# Interface edits in a minibinder against a CoA-binding domain

The starting design is a 93-residue minibinder that lies against a CoA-binding domain-containing protein from Actinomycetota. The target sequence may represent a single domain of that protein.

Target: MSIFVDADTRVVYQGLTGSQGRYYGLLNRDYGTQVVAGTNPRKAGTDVDGIPVYASVTEAVAETGATASCIFIPAPGVRDAVLEAAEGGVEFIVAITEGVPAHDEAEFYNPL

Starting binder: HNPIRITVMLRLSERSMRRLIRELKDQLGDDADVEFLPPFPDGRRPLVIETPPRPFRVRGLTIEVEPDDDGNYELIVRNPNGEPSATFVFPPQ

Structure prediction before any mutation:
């Protein structure tokens, strides 16, 4: 059974608000990928160039119908991000962790 | 080569899980890691594939990975009928 029946899978970006997540999230959108949401527990309610940011993958899926996730979170957080995406109902997850700087982790955890 | 990590949520018997792990290891070789994580209460189980960027098949999906003109990688997921269903562009790391 195919996880992706038709083109234009809707994707949530975990870590969209970090520097690499922003760069590649917007690049993927320019390539035609439906980047419909980002997540950052500390920046929910903001947006990245019109892409809404939610507190969690569960919320993003409920609001946008995303079925795939792309992870731009530094390596220590990737396993938890995978489990969060799966719990939120996502069926396919790609994680790119090499080259995500420690500064993105600090921004992801940015105190208000 | 820096690895990519792909997770697919599956519901499989233990026999089918063992077969799938062997099939993936046969395709990807010794420099790839393939494992199932503990199941979720709804019966779905994450299959984690960590591999240098290279093509492979999983559950009728075809994963293609190609460098693009800008020096990034383009990962294309194709469903069993050959049509692309998702595209991911990521750094060459």
């Amino acid at each position: 059974m195919s996880i992706f029946v038709d083109a234009d899978t809707r994707v949530v970006y975990q870590g969209l608000t970090g520097s690499q997540g922003r760069y590649y999230g917007l690049l993927n959108r320019d390539y035609g990928t439906q980047v419909v949401a980002g997540t950052n527990p500390r920046k929910a309610g903001t947006d990245v160039d019109g892409i809404p940011v939610y507190a969690s993958v569960t919320e993003a899926v409920a609001e946008t119908g995303a079925t795939a996730s792309c992870i731009f979170i530094p390596a220590p957080g990737v396993r938890d991000a995978v489990l969060e995406a799966a719990e939120g109902g996502v069926e396919f997850i790609v994680a790119i962790t090499e080259g995500v700087p420690a500064h993105d982790e600090a921004e992801f955890y940015n105190p208000l | 080569h820096n690895p990519i990590r792909i997770t697919v949520m599956l519901r499989l018997s233990e026999r089918s899980m063992r077969r799938l792990i062997r099939e993936l290891k046969d395709q990807l070789g010794d420099d790839a890691d393939v494992e199932f994580l503990p199941p979720f209460p709804d019966g779905r189980r994450p299959l984690v594939i960590e591999t240098p960027p290279r093509p492979f098949r999983v559950r009728g999906l075809t994963i293609e990975v190609e460098p693009d003109d800008d020096g990034n990688y383009e990962l294309i997921v194709r469903n069993p009928n050959g049509e692309p269903s998702a595209t991911f562009v990521f750094p060459p790391q």

All structures, and all judgments of whether an edit strengthens, weakens or maintains binding, come from computation rather than measurement.

Binder strand 1 pairs with the target backbone, R5, T7 and M9 forming hydrogen bonds to target A95, I93 and E91, respectively. Binder strand 7 runs past target T9, T33 and N28 and sets its F88 among target V11, C70, F92 and V94. A binder loop carrying F40 and R44 meets the target between L83 and E91. Each mutant is made from, and compared with, the running best, initially the starting design. Edits always refer to binder positions.

## Strand 7 and the surrounding loops

With P91V, predicted binding is reduced. The proline, just beyond strand 7, rests against target Y24, F72 and I96. Valine instead contacts target Y23 and Y24, with a backbone hydrogen bond to the latter, while binder N72 loses its bond to that tyrosine. The rigid proline ring may help seat the binder's tail.

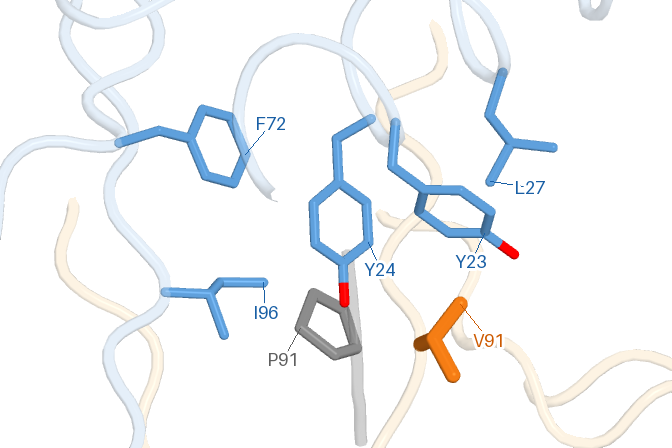
P91V near target Y23, Y24, F72 and I96, with the old side chain in gray, the new one in orange and target residues in blue. The close-ups each come from a single predicted structure, whose polar contacts are dashed; the text counts only contacts that most of the models share.

The double mutant L37Y and I63V leaves predicted binding essentially unchanged and is not retained. The loop leucine only grazes target R79 and L83, whereas tyrosine lies against R79. On strand 5, the shorter valine gives up the isoleucine's contact with target F92. The effects may cancel, or both may be minor.

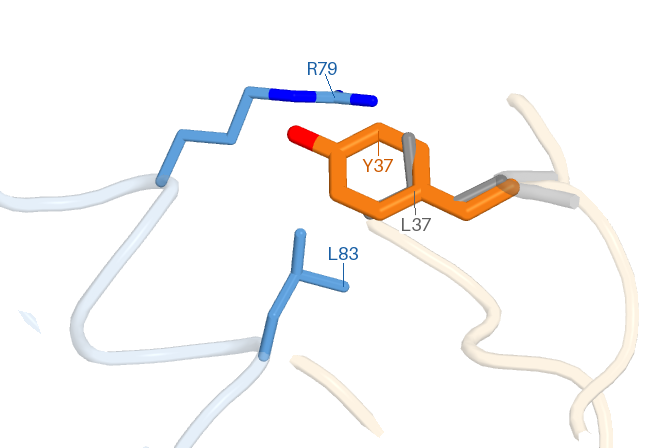
L37Y beside target R79 and L83.

N79T is about equal to the running best by the score and is set aside. The loop asparagine hydrogen-bonds to the backbone of target F4 and V5, while threonine merely brushes V5. Several nearby binder residues also lose touch with target F4, suggesting that these contacts contribute little.

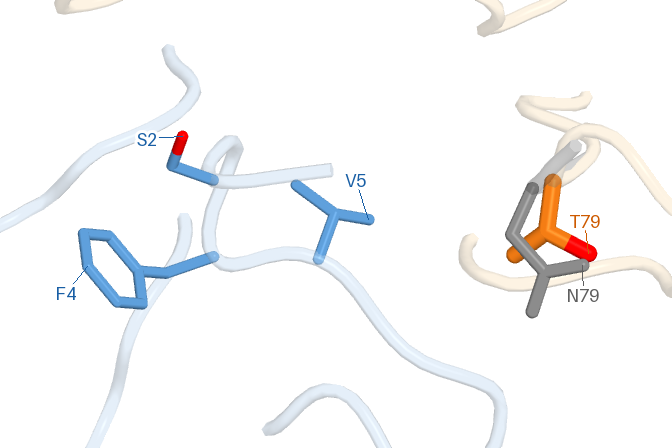
N79T with target S2, F4 and V5.

Combining F40Y with S85I is computed to be unfavorable. In the loop, tyrosine keeps the contacts with target A86 and E87 but loses L83, and the salt bridge from binder R44 to target E91 disappears. On strand 7, isoleucine preserves the backbone bonds to target T9 and adds contact with target A7. Neither edit can be blamed individually.

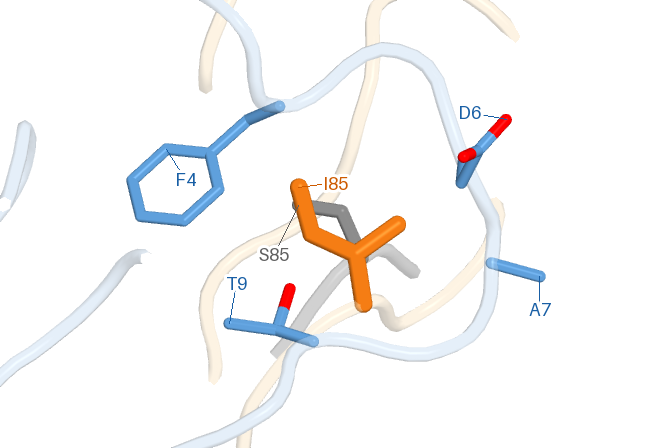
S85I alongside target F4, D6, A7 and T9.

The modelled interaction gets much weaker with T7M and S85V together. Methionine retains the threonine's contacts with target V82 and I93. Valine stays paired with target T9 but trades target F4 for D6, and the salt bridge of binder R44 is again lost. These modest differences do not readily explain so large a decline.

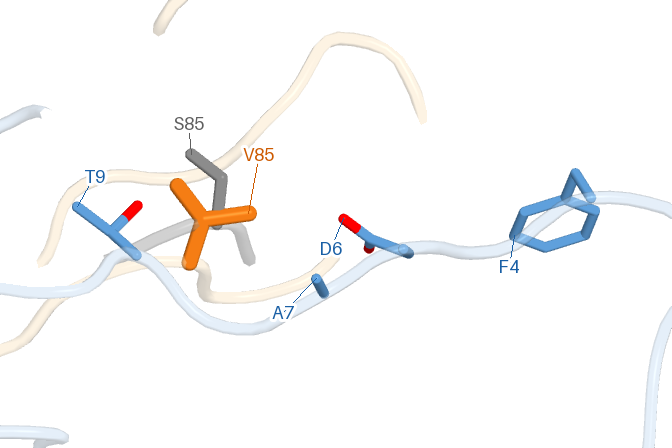
S85V alongside target F4, D6, A7 and T9.

F88M is far inferior by the score. Of the target pocket formed by V11, C70, F92 and V94, methionine reaches only C70 and V94, and the binder shifts its pose. A flexible, slimmer chain probably cannot fill this hydrophobic space as the aromatic ring does.

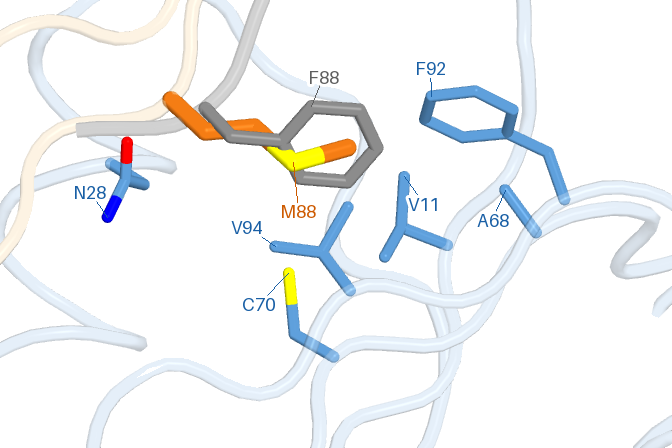
F88M among target V11, C70, F92 and V94.

At the next position on strand 7, V89E reduces predicted binding. Valine contacts target N28 and Y31, and its backbone hydrogen-bonds to N28. Glutamate lies against target L27 and Y31 without that bond, and binder D68 loses its bond to Y31. A second carboxylate near this tyrosine may disturb the local arrangement.

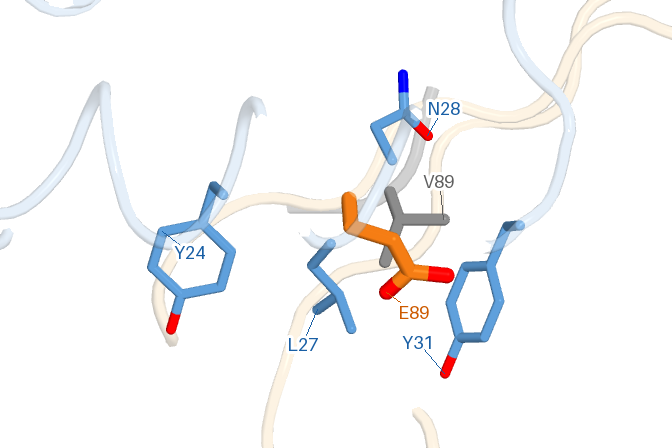
V89E facing target Y24, L27, N28 and Y31.

Pairing R5H with S85A is computed to be neutral, so the starting design remains the running best. Histidine keeps the arginine's contact with target V78 and its pairing with target A95. Alanine moves the backbone pairing from target T9 to D6 and A7. Neither original side chain appears essential, perhaps because both positions work largely through the main chain.

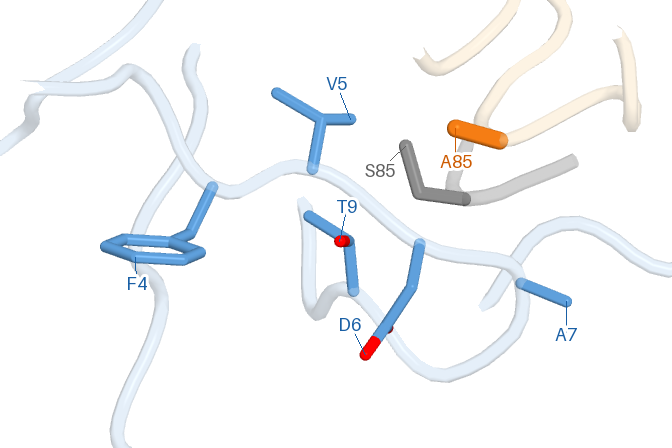
S85A next to target F4, V5, D6, A7 and T9.

## The target's strands and flanking helices

V8S greatly reduces predicted binding. This strand 1 valine sits against target F92, whereas serine contacts target I3 instead, and binder I63 also leaves F92. A small polar group is probably a poor cover for the aromatic surface that the valine shields.

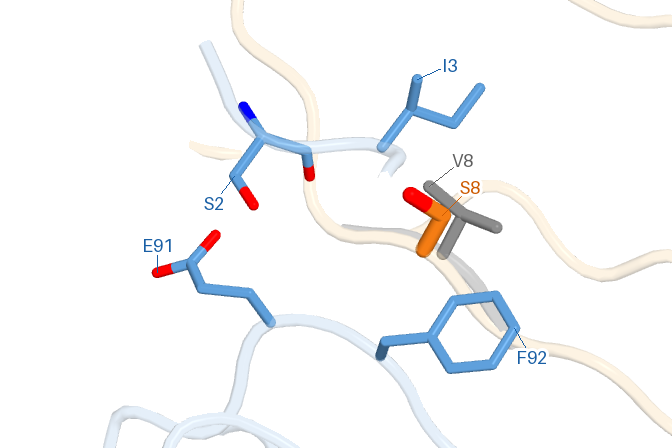
V8S near target S2, I3, E91 and F92.

E74R improves predicted binding, and the mutant becomes the running best. The strand 6 glutamate has no stable target contact, but arginine reaches target Y31, plausibly because its long, cationic side chain suits an aromatic ring. Elsewhere, binder L10 and V77 gain contacts with target I3 and V5 as some contacts with target F4 lapse, so the benefit may not be wholly local.

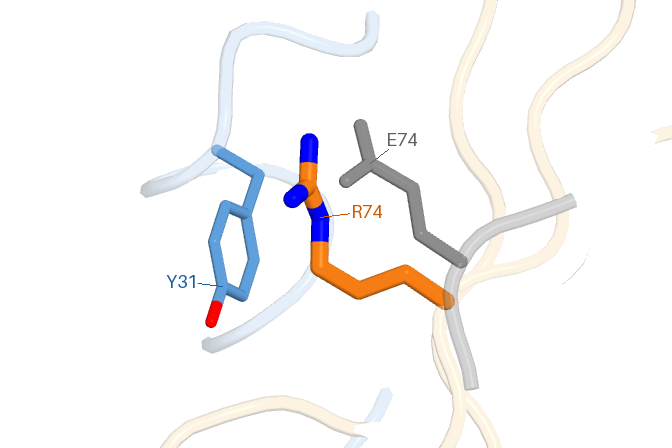
E74R and target Y31.

On this background, F88V is computed to be strongly unfavorable. Phenylalanine here touches target V5, V11, C70, F92 and V94, while valine reaches only C70. Binder D68 and R74 also disengage from target Y31. Taken with the methionine mutant, this suggests that the pocket requires size and shape as well as hydrophobicity.

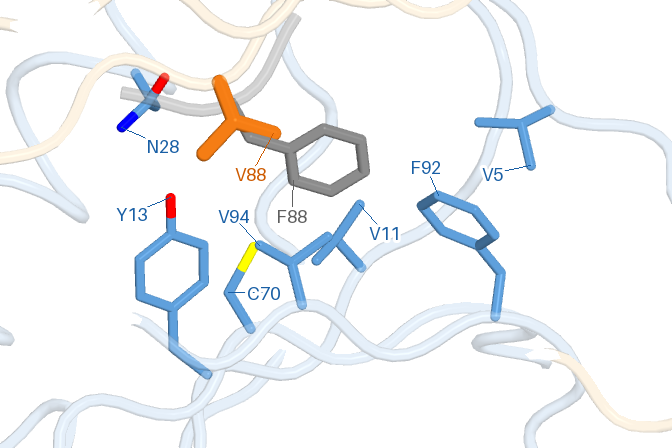
F88V among target V5, V11, C70, F92 and V94.

R44Y makes the modelled interaction much weaker. The loop arginine donates a hydrogen bond to the backbone of target A86 and forms a salt bridge with target E91. Tyrosine does neither and only skims target M1. Positive charge likely suits this site, where a helix ends near an acidic side chain.

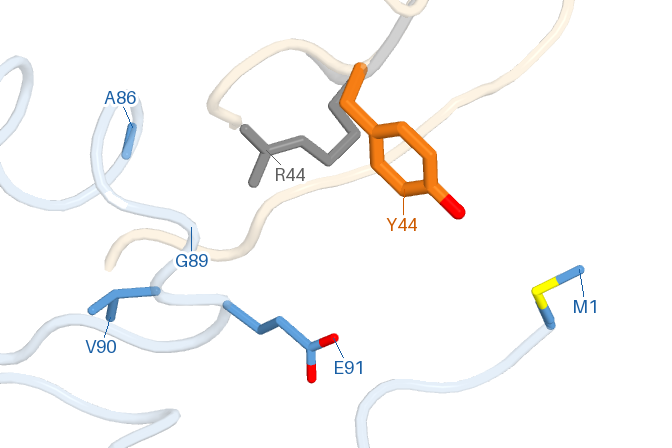
R44Y near target M1, A86, V90 and E91.

The mutant carrying Y73M and A86V is superior by the score, and both edits are carried forward. Neither residue at binder position 73, on strand 6, holds a steady target contact at this stage. On strand 7, valine keeps the alanine's contact with target V5 but not D6, while binder L61 and S85 also come against V5. Closer hydrophobic packing there could account for the gain, although the edits are not tested separately.

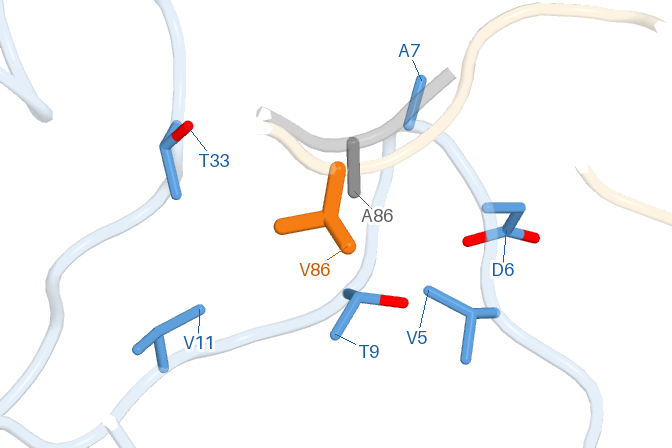
A86V with target V5, D6, A7, T9 and V11.

## The ends of strand 1 and the target Y24 site

Predicted binding is reduced when M9N accompanies N72L. Asparagine 9 keeps the methionine's contacts with target A86 and E91 and adds hydrogen bonds to the backbone of target A86 and V90, but binder R44 loses its salt bridge. On strand 6, leucine cannot reproduce the hydrogen bond from binder N72 to target Y24 and scarcely reaches the ring. Either loss might outweigh the new bonds.

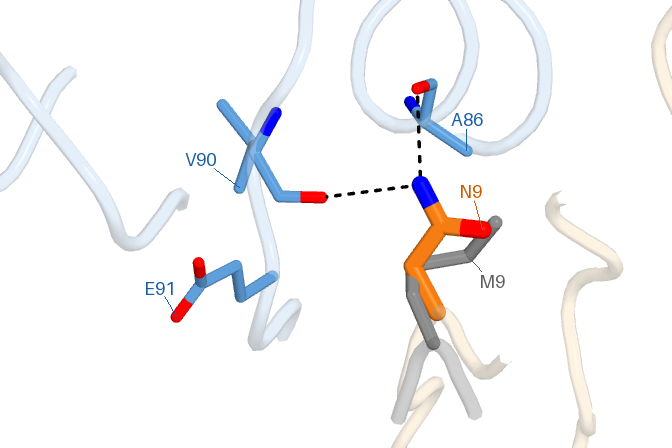
M9N beside target A86, V90 and E91.

With P3H, the modelled interaction gets stronger, and the edit joins the running best. At the start of strand 1, histidine retains the proline's backbone bond to target T97, and it also contacts target G99 and hydrogen-bonds to its backbone. Binder H1 now pairs with G99, and binder N2 and M73 meet target I96. Removing proline's backbone constraint may let the pairing extend.

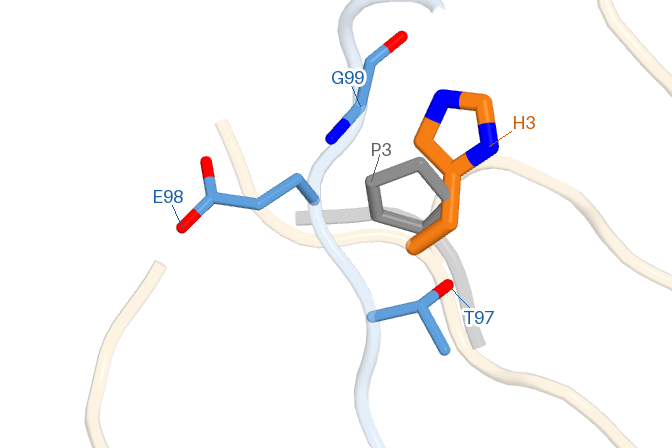
P3H alongside target T97, E98 and G99.

N72S is computed to be unfavorable and is not kept. Asparagine both rests against target Y24 and hydrogen-bonds to it, whereas serine makes only marginal contact with target Y24 and L27. Binder M73 also loses target I96. Serine is probably too short, and the earlier mutant containing leucine is consistent with a need for both reach and polarity.

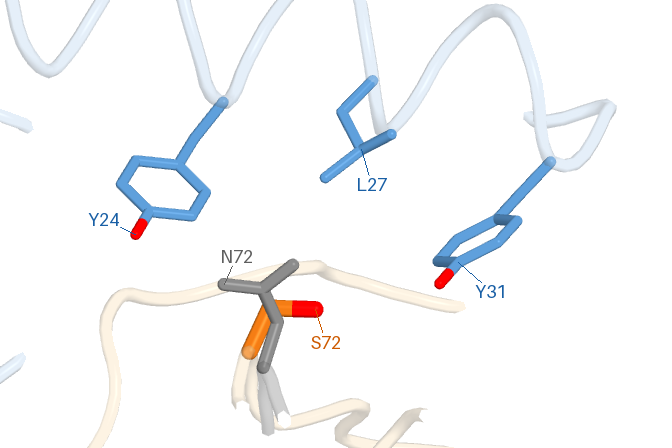
N72S facing target Y24, L27 and Y31.

## The interface as a whole

The best design overall carries P3H, Y73M, E74R and A86V. It is far superior to the starting design by the score, and its interface is predicted with confidence.

Final binder: HNHIRITVMLRLSERSMRRLIRELKDQLGDDADVEFLPPFPDGRRPLVIETPPRPFRVRGLTIEVEPDDDGNMRLIVRNPNGEPSVTFVFPPQ

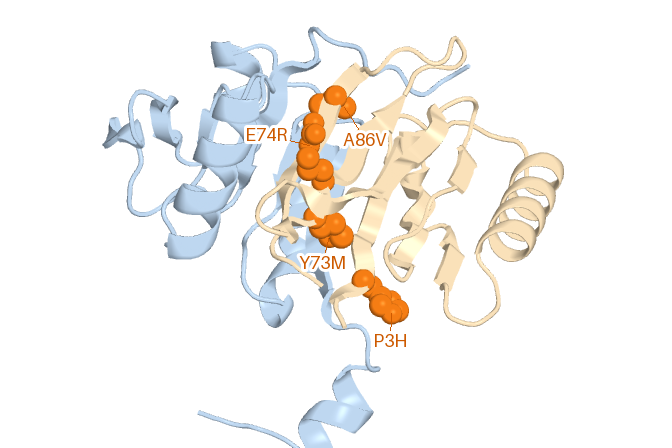
The final complex, with the target in pale blue, the binder in pale orange and side chains that differ from the start as orange spheres.

The predictions favor a binder that pairs strand 1 with the target backbone from E91 to G99, with histidine rather than proline at binder position 3. They also favor hydrophobic cover for the target's strands: an aromatic ring at binder 88 for the pocket around target C70, a nonpolar residue at binder 8 against target F92, and possibly valine at binder 86 against target V5, an edit tested only together with Y73M.

Around this core, the preferred binder residues are arginine at 44 near target A86 and E91, asparagine at 72 for target Y24, and arginine rather than glutamate at 74. Neither the R44 salt bridge nor the R74 contact with target Y31 is steady in the final model, so those preferences are better supported than their explanations.

The predictions argue against smaller or more flexible replacements for binder F88, serine at 8 or 72, tyrosine at 44, glutamate at 89 and valine in place of P91. Branched side chains at binder 85 also warrant caution, although they appear only in double mutants.